# Fitting a nanobody to a HicB-like antitoxin

How does a binder grip a surface where oily and acidic side chains sit side by side? Covering the oily ones is favorable, but burying an acid without a polar partner is costly. This site, a helical face next to a strand, poses that problem on a HicB-like antitoxin domain protein from Oscillospiraceae.

Target: MKLVYPVIFTEDPAGGYMAYVPDLEINTQGEDLAEAIAMARDAMGLVGIDMEDDGKPFPAPSQHVDCPTGGIVSLVDVDLVAYRSS

Starting nanobody: QVQLQESGGGLEQAGDSLRLSCAASGLTGRYYVTGWFRQAPGKEREFVAYITSHGGTTYYTNSVKGRFTISRDNAKNTVYLQMNSLKPEDTAVYYCARSSPRNFAVDEEEYDYWGQGTQVTVSS

This is the structural model for those sequences.
Amino acid sequence: MKLVYPVIFTEDPAGGYMAYVPDLEINTQGEDLAEAIAMARDAMGLVGIDMEDDGKPFPAPSQHVDCPTGGIVSLVDVDLVAYRSS
Amino acid sequence: QVQLQESGGGLEQAGDSLRLSCAASGLTGRYYVTGWFRQAPGKEREFVAYITSHGGTTYYTNSVKGRFTISRDNAKNTVYLQMNSLKPEDTAVYYCARSSPRNFAVDEEEYDYWGQGTQVTVSS
């Protein structure tokens, strides 16, 4: 099972990035953008296998998300089969 | 109902090492985040580190990177914080906490369950 969702990245005034996955309601962070992307992918994997184990359906990825001024939206993917093996 | 109990706190000298334990009971799910927070006298409680229950992904606050290591033993339902190269600034009550998988934030408001805390004191 491969997941793809839009993720909203916003710079924290105190430094680093916050990451929000609206379709899964995931909040995470990184010291820089690269770490925030990696942490978002990891969180999507963990939430994804939790949902699979509970038999919950995955929401369709949003086609449009409201991005705060100065924010970045990017699609992030995760392979749940690979994530379980990690 | 998750219950968390910290142990291993004590009095240490600067440069020493100490390992804290967070034992969990009453678990109902297998996927969660366990974090350590600390509160120094007169300060707000601050994030130290967390670890995910699957994959073992860790995240640390900058002031402890390279000195502290968070780890887990799922068979014992226990999370550890190995604190090396202790400094007087590490003096605090250390709390472990647990959050659902949907909240990997470093904000204490995202954590649903908390232990009672263990005192760590580091003298110069």

Every structure and outcome here is computed, and none is measured. Each variant makes one change to the template, meaning the best nanobody so far. Numbering runs sequentially along each chain rather than following an antibody scheme.

## Tyr31 to Trp

Can this CDR1 position take a larger ring?

Prediction: The change is predicted to be very harmful. Tyr31 lies against the target's Leu46, Ile49, Asp50 and Asp53, and hydrogen bonds to Asp53. With Trp, no reliable complex emerges, so added bulk and the missing hydroxyl are only suspects.

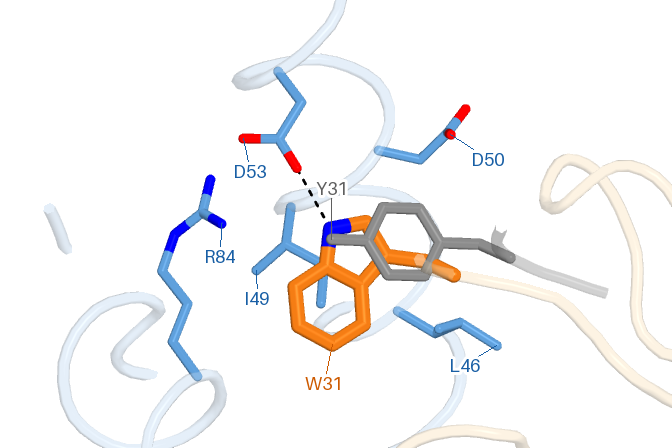
Tyr31 to Trp, with the old side chain gray, the new one orange, and the target's Leu46, Ile49, Asp50 and Asp53 blue. Each close-up shows one of several predicted models, with close polar atoms joined by dashes; the text counts only contacts that most of the models share.

## Arg30 to Lys

Does it matter which positive residue sits next door?

Prediction: The swap should be harmless. Arg30 has no stable target contact in this template, and Lys keeps the charge while only grazing the target's Asp53.

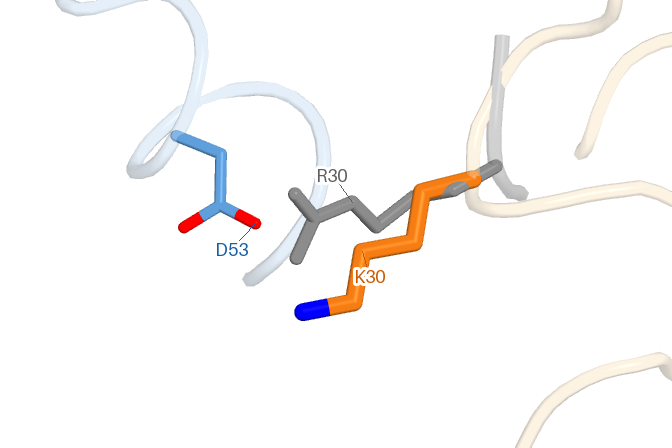
Arg30 to Lys, near the target's Asp53.

## Thr57 to Ile

What happens when this CDR2 side chain turns nonpolar?

Prediction: Ile is expected to be harmful. Both residues touch the target's Met39 and Asp42, but only Thr hydrogen bonds to Asp42. Crowding that acid without a donor probably explains the cost. Elsewhere, binder Tyr59 loses the target's Glu35, while binder Arg30 reaches its Asp53.

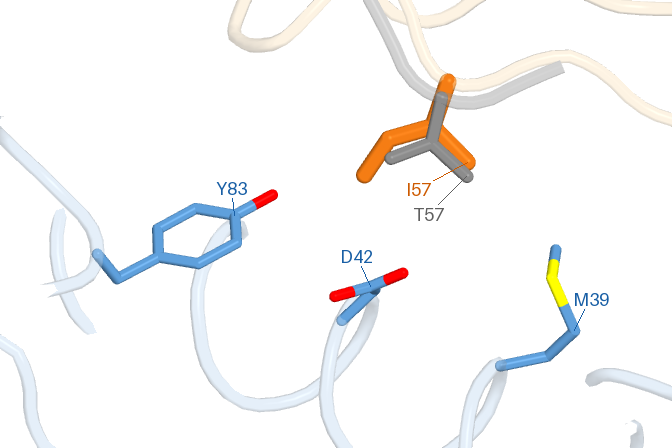
Thr57 to Ile, beside the target's Met39 and Asp42.

## Tyr31 to Lys

Could a positive charge serve beside the target's acids?

Prediction: This variant is modelled as very harmful, and its placement on the target is uncertain. Like Trp, Lys lacks the phenol group that lets Tyr cover the target's Leu46 and Ile49 while bonding to Asp53. That combination seems to matter.

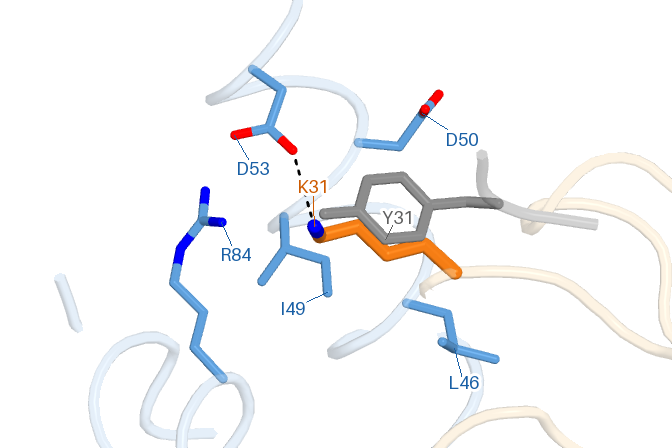
Tyr31 to Lys, with the target's Leu46, Ile49, Asp50 and Asp53.

## Gly55 to Pro

How does CDR2 respond to a ring in place of glycine?

Prediction: Pro is predicted to be very helpful, and this variant becomes the template. Gly only brushes the target's Ser86, whereas Pro rests against both Tyr83 and Ser86. The binder's His54 gains a backbone hydrogen bond to Tyr83, though its Tyr59 loses the target's Glu35. Covering more surface is a plausible source of the gain.

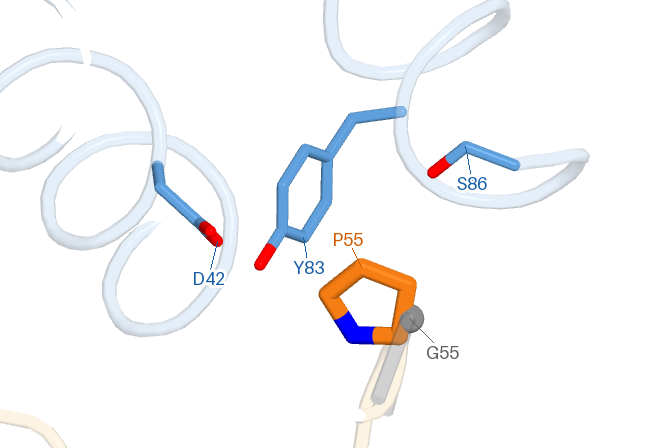
Gly55 to Pro, beside the target's Tyr83 and Ser86.

## Phe104 to Trp

Is there room for a bigger aromatic in CDR3?

Prediction: The computed effect is helpful, so Trp joins Pro55 in the template. It preserves Phe's backbone hydrogen bonds to the target's Asn27 and Gln29 and its packing against Thr28, Asp42, Ala43 and Leu46. It also reaches Met39, as does binder Tyr50, suggesting a better fill between strand and helix. Binder His54 loses its bond to the target's Arg84 backbone.

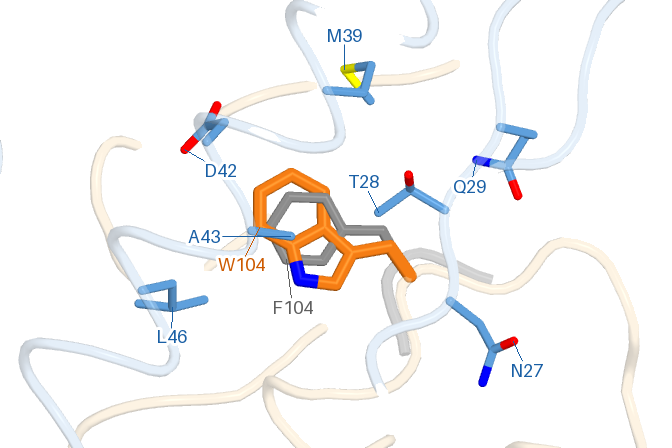
Phe104 to Trp, among the target's Asn27, Thr28, Gln29, Met39, Ala43 and Leu46.

## Pro55 to Arg

What does a long, charged side chain do here?

Prediction: Arg is predicted to be harmless but no better, so Pro stays. Arg still covers the target's Tyr83 and Ser86, adding a salt bridge to Asp42 and a hydrogen bond to Ser86. Binder His54 trades a bond to the target's Tyr83 for one to Arg84, and binder Thr52 loses the target's Leu46. Since flexible Arg matches Pro, coverage may matter more than rigidity.

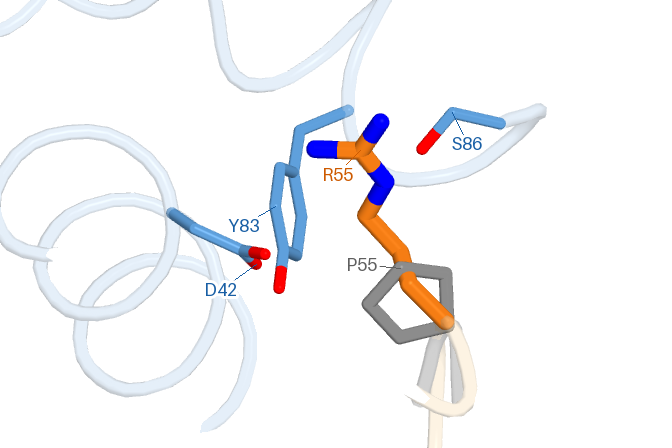
Pro55 to Arg, with the target's Asp42, Tyr83 and Ser86.

## Glu109 to Arg

Does reversing a CDR3 charge matter against an acidic target?

Prediction: The reversal comes out harmless, and the template stands. Neither residue makes a lasting target contact, so the charge is probably too remote to count.

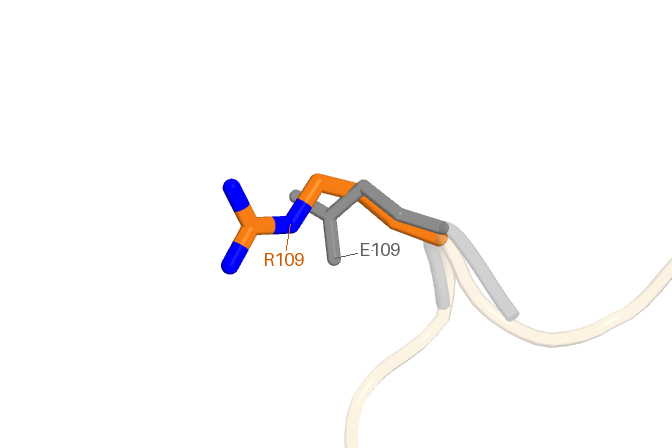
Glu109 to Arg, with no target residue close enough to show.

## Ala105 to Ile

What comes of more bulk beside the target's strand?

Prediction: Ile looks harmless, with no net gain. Ala skims the target's Gln29, while Ile presses on Asn27 and Thr28, and binder Val106 gains a backbone bond to Gln29. However, binder Tyr50 loses the target's Gln29 and Met39, and binder Thr52 loses its hold on Leu46. These effects may cancel, and Ala stays.

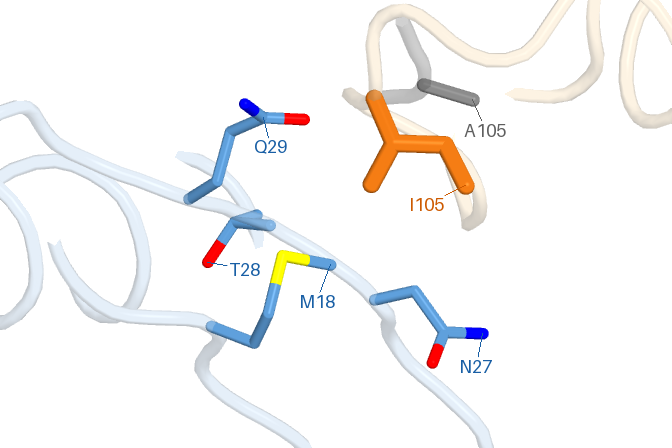
Ala105 to Ile, beside the target's Asn27, Thr28 and Gln29.

## Thr52 to Met

Can a longer side chain fit against the helix?

Prediction: Met is expected to be very harmful. Thr52 sits against the target's Leu46, and the Met variant yields no dependable binding arrangement. Crowding is a reasonable guess, but there are no trustworthy new contacts to confirm it.

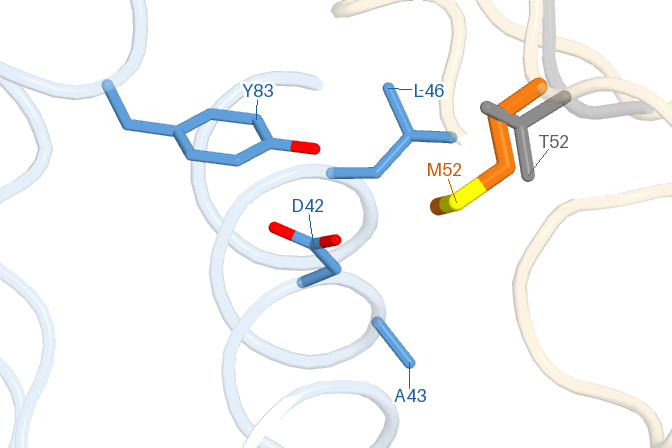
Thr52 to Met, near the target's Asp42, Ala43, Leu46 and Tyr83.

## Val106 to Thr

What if a hydroxyl replaces a methyl in CDR3?

Prediction: The change registers as harmless, and Val stays. Val leans on the target's Gln29, which the similarly shaped Thr hardly reaches. That contact appears to contribute little.

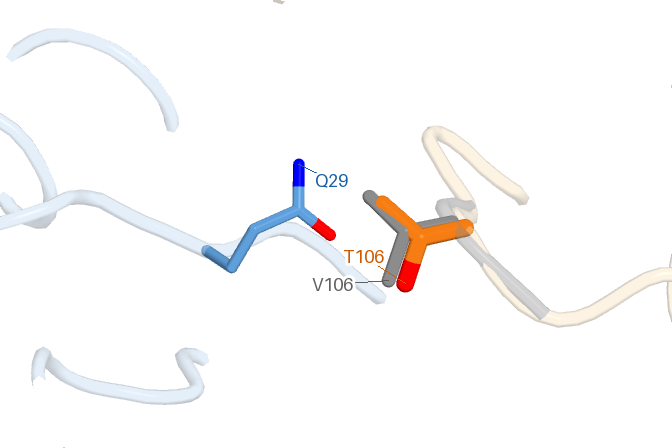
Val106 to Thr, beside the target's Gln29.

## Asp107 to Glu

Does lengthening this CDR3 acid make a difference?

Prediction: Glu should be harmless, leaving the template as it is. The charge is conserved, and neither side chain consistently meets the target.

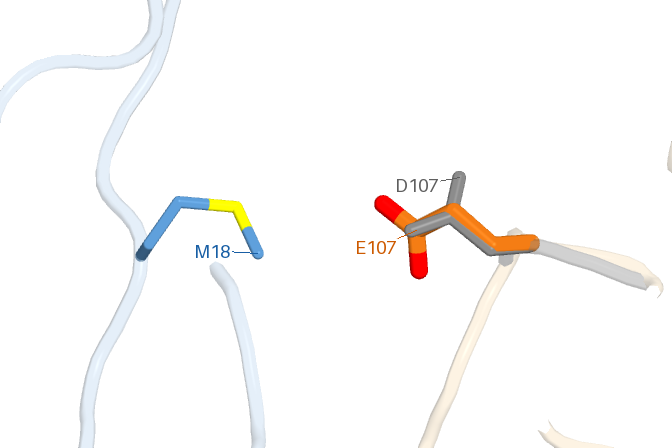
Asp107 to Glu, with the target's Met18.

## Thr58 to Gln

Would a longer polar residue find a partner from CDR2?

Prediction: The modelled effect is harmless, with no benefit, and Thr remains. Thr makes only glancing contact with the target's Met39, and Gln finds no steady partner.

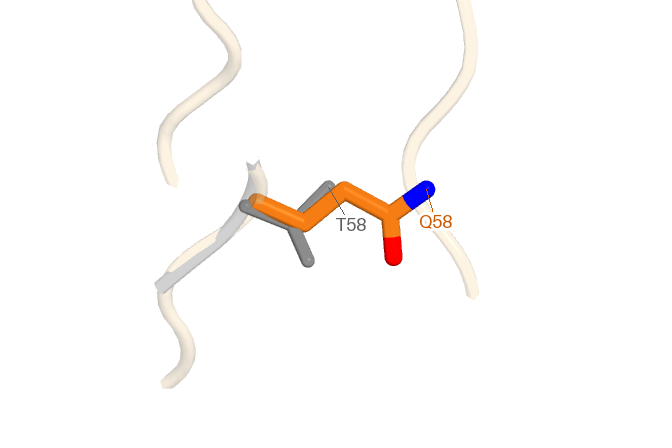
Thr58 to Gln, with no target residue close enough to show.

## Arg102 to Tyr

Can an aromatic stand in for this CDR3 arginine?

Prediction: Tyr is predicted to be harmless, and the template keeps Arg. A hydrogen bond to the target's Leu24 backbone gives way to packing on Leu24, and binder Thr52 loses the target's Leu46. Both residues touch the target's Val47 and pair backbone to backbone with Asn27, which may explain the tolerance.

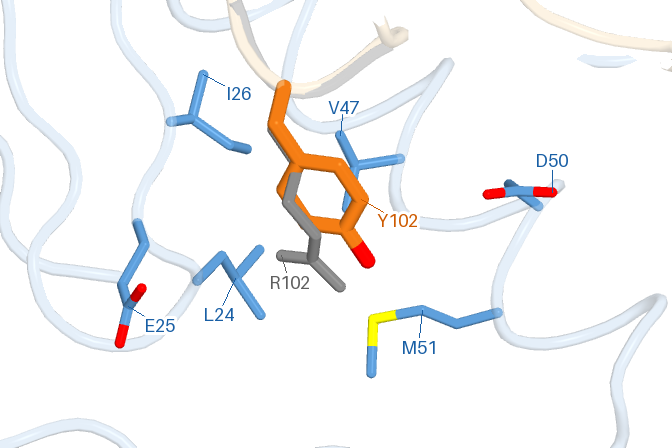
Arg102 to Tyr, near the target's Leu24, Ile26 and Val47.

## Arg30 to Ser

What follows from removing this CDR1 charge?

Prediction: Ser appears harmless, and Arg is retained. In this template Arg30 forms a salt bridge with the target's Asp53, whereas Ser makes no stable contact. The bridge seems dispensable, perhaps because water competes for it.

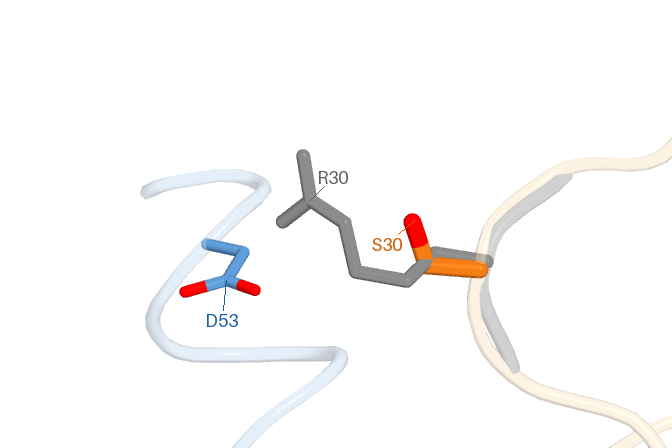
Arg30 to Ser, near the target's Asp53.

## Tyr59 to Asn

How much depends on this CDR2 ring?

Prediction: Losing it is computed to be harmless, and the template is unchanged. Tyr lies against the target's Gln29 and Met39, while Asn only grazes Gln29. The contacts do not explain why this costs so little.

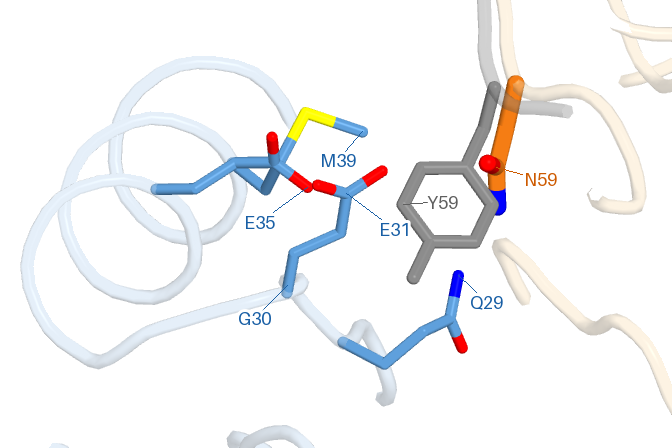
Tyr59 to Asn, near the target's Gln29 and Met39.

## The final design: Gly55 to Pro and Phe104 to Trp

The best design carries these two changes. It is predicted to be far better than the start, with a confidently modelled interface.

Final nanobody: QVQLQESGGGLEQAGDSLRLSCAASGLTGRYYVTGWFRQAPGKEREFVAYITSHPGTTYYTNSVKGRFTISRDNAKNTVYLQMNSLKPEDTAVYYCARSSPRNWAVDEEEYDYWGQGTQVTVSS

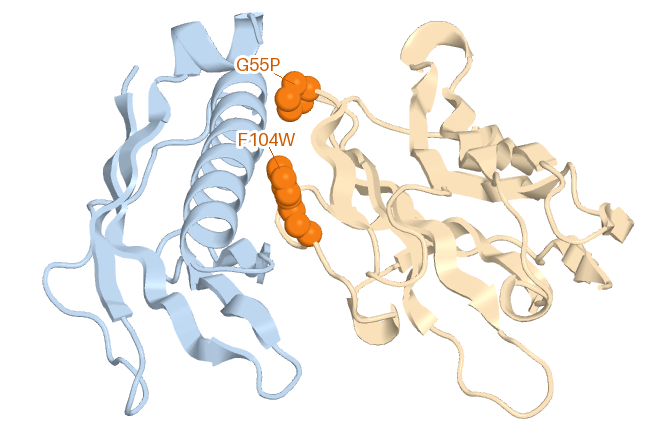
The final complex, with the target pale blue, the binder pale orange, and the changed side chains at 55 and 104 as orange spheres.

## What this target wants

The predictions favor a large aromatic at binder position 104, with Trp ahead of Phe, reaching the target's Met39, Ala43 and Leu46 while the CDR3 backbone bonds to its strand at Asn27 and Gln29. At binder position 55, they favor a side chain that covers the target's Tyr83 and Ser86, either Pro or Arg.

Along the helix, they favor binder residues that both pack and hydrogen bond: Tyr31 with the target's Asp53, and Thr57 with its Asp42. The compact Thr52 suits the space beside the target's Leu46. Binder positions 30, 58, 59, 102, 105, 106, 107 and 109 tolerate the changes tried, and added positive charge brings no predicted gain by itself. The changes to avoid are Trp or Lys at 31, Met at 52 and Ile at 57.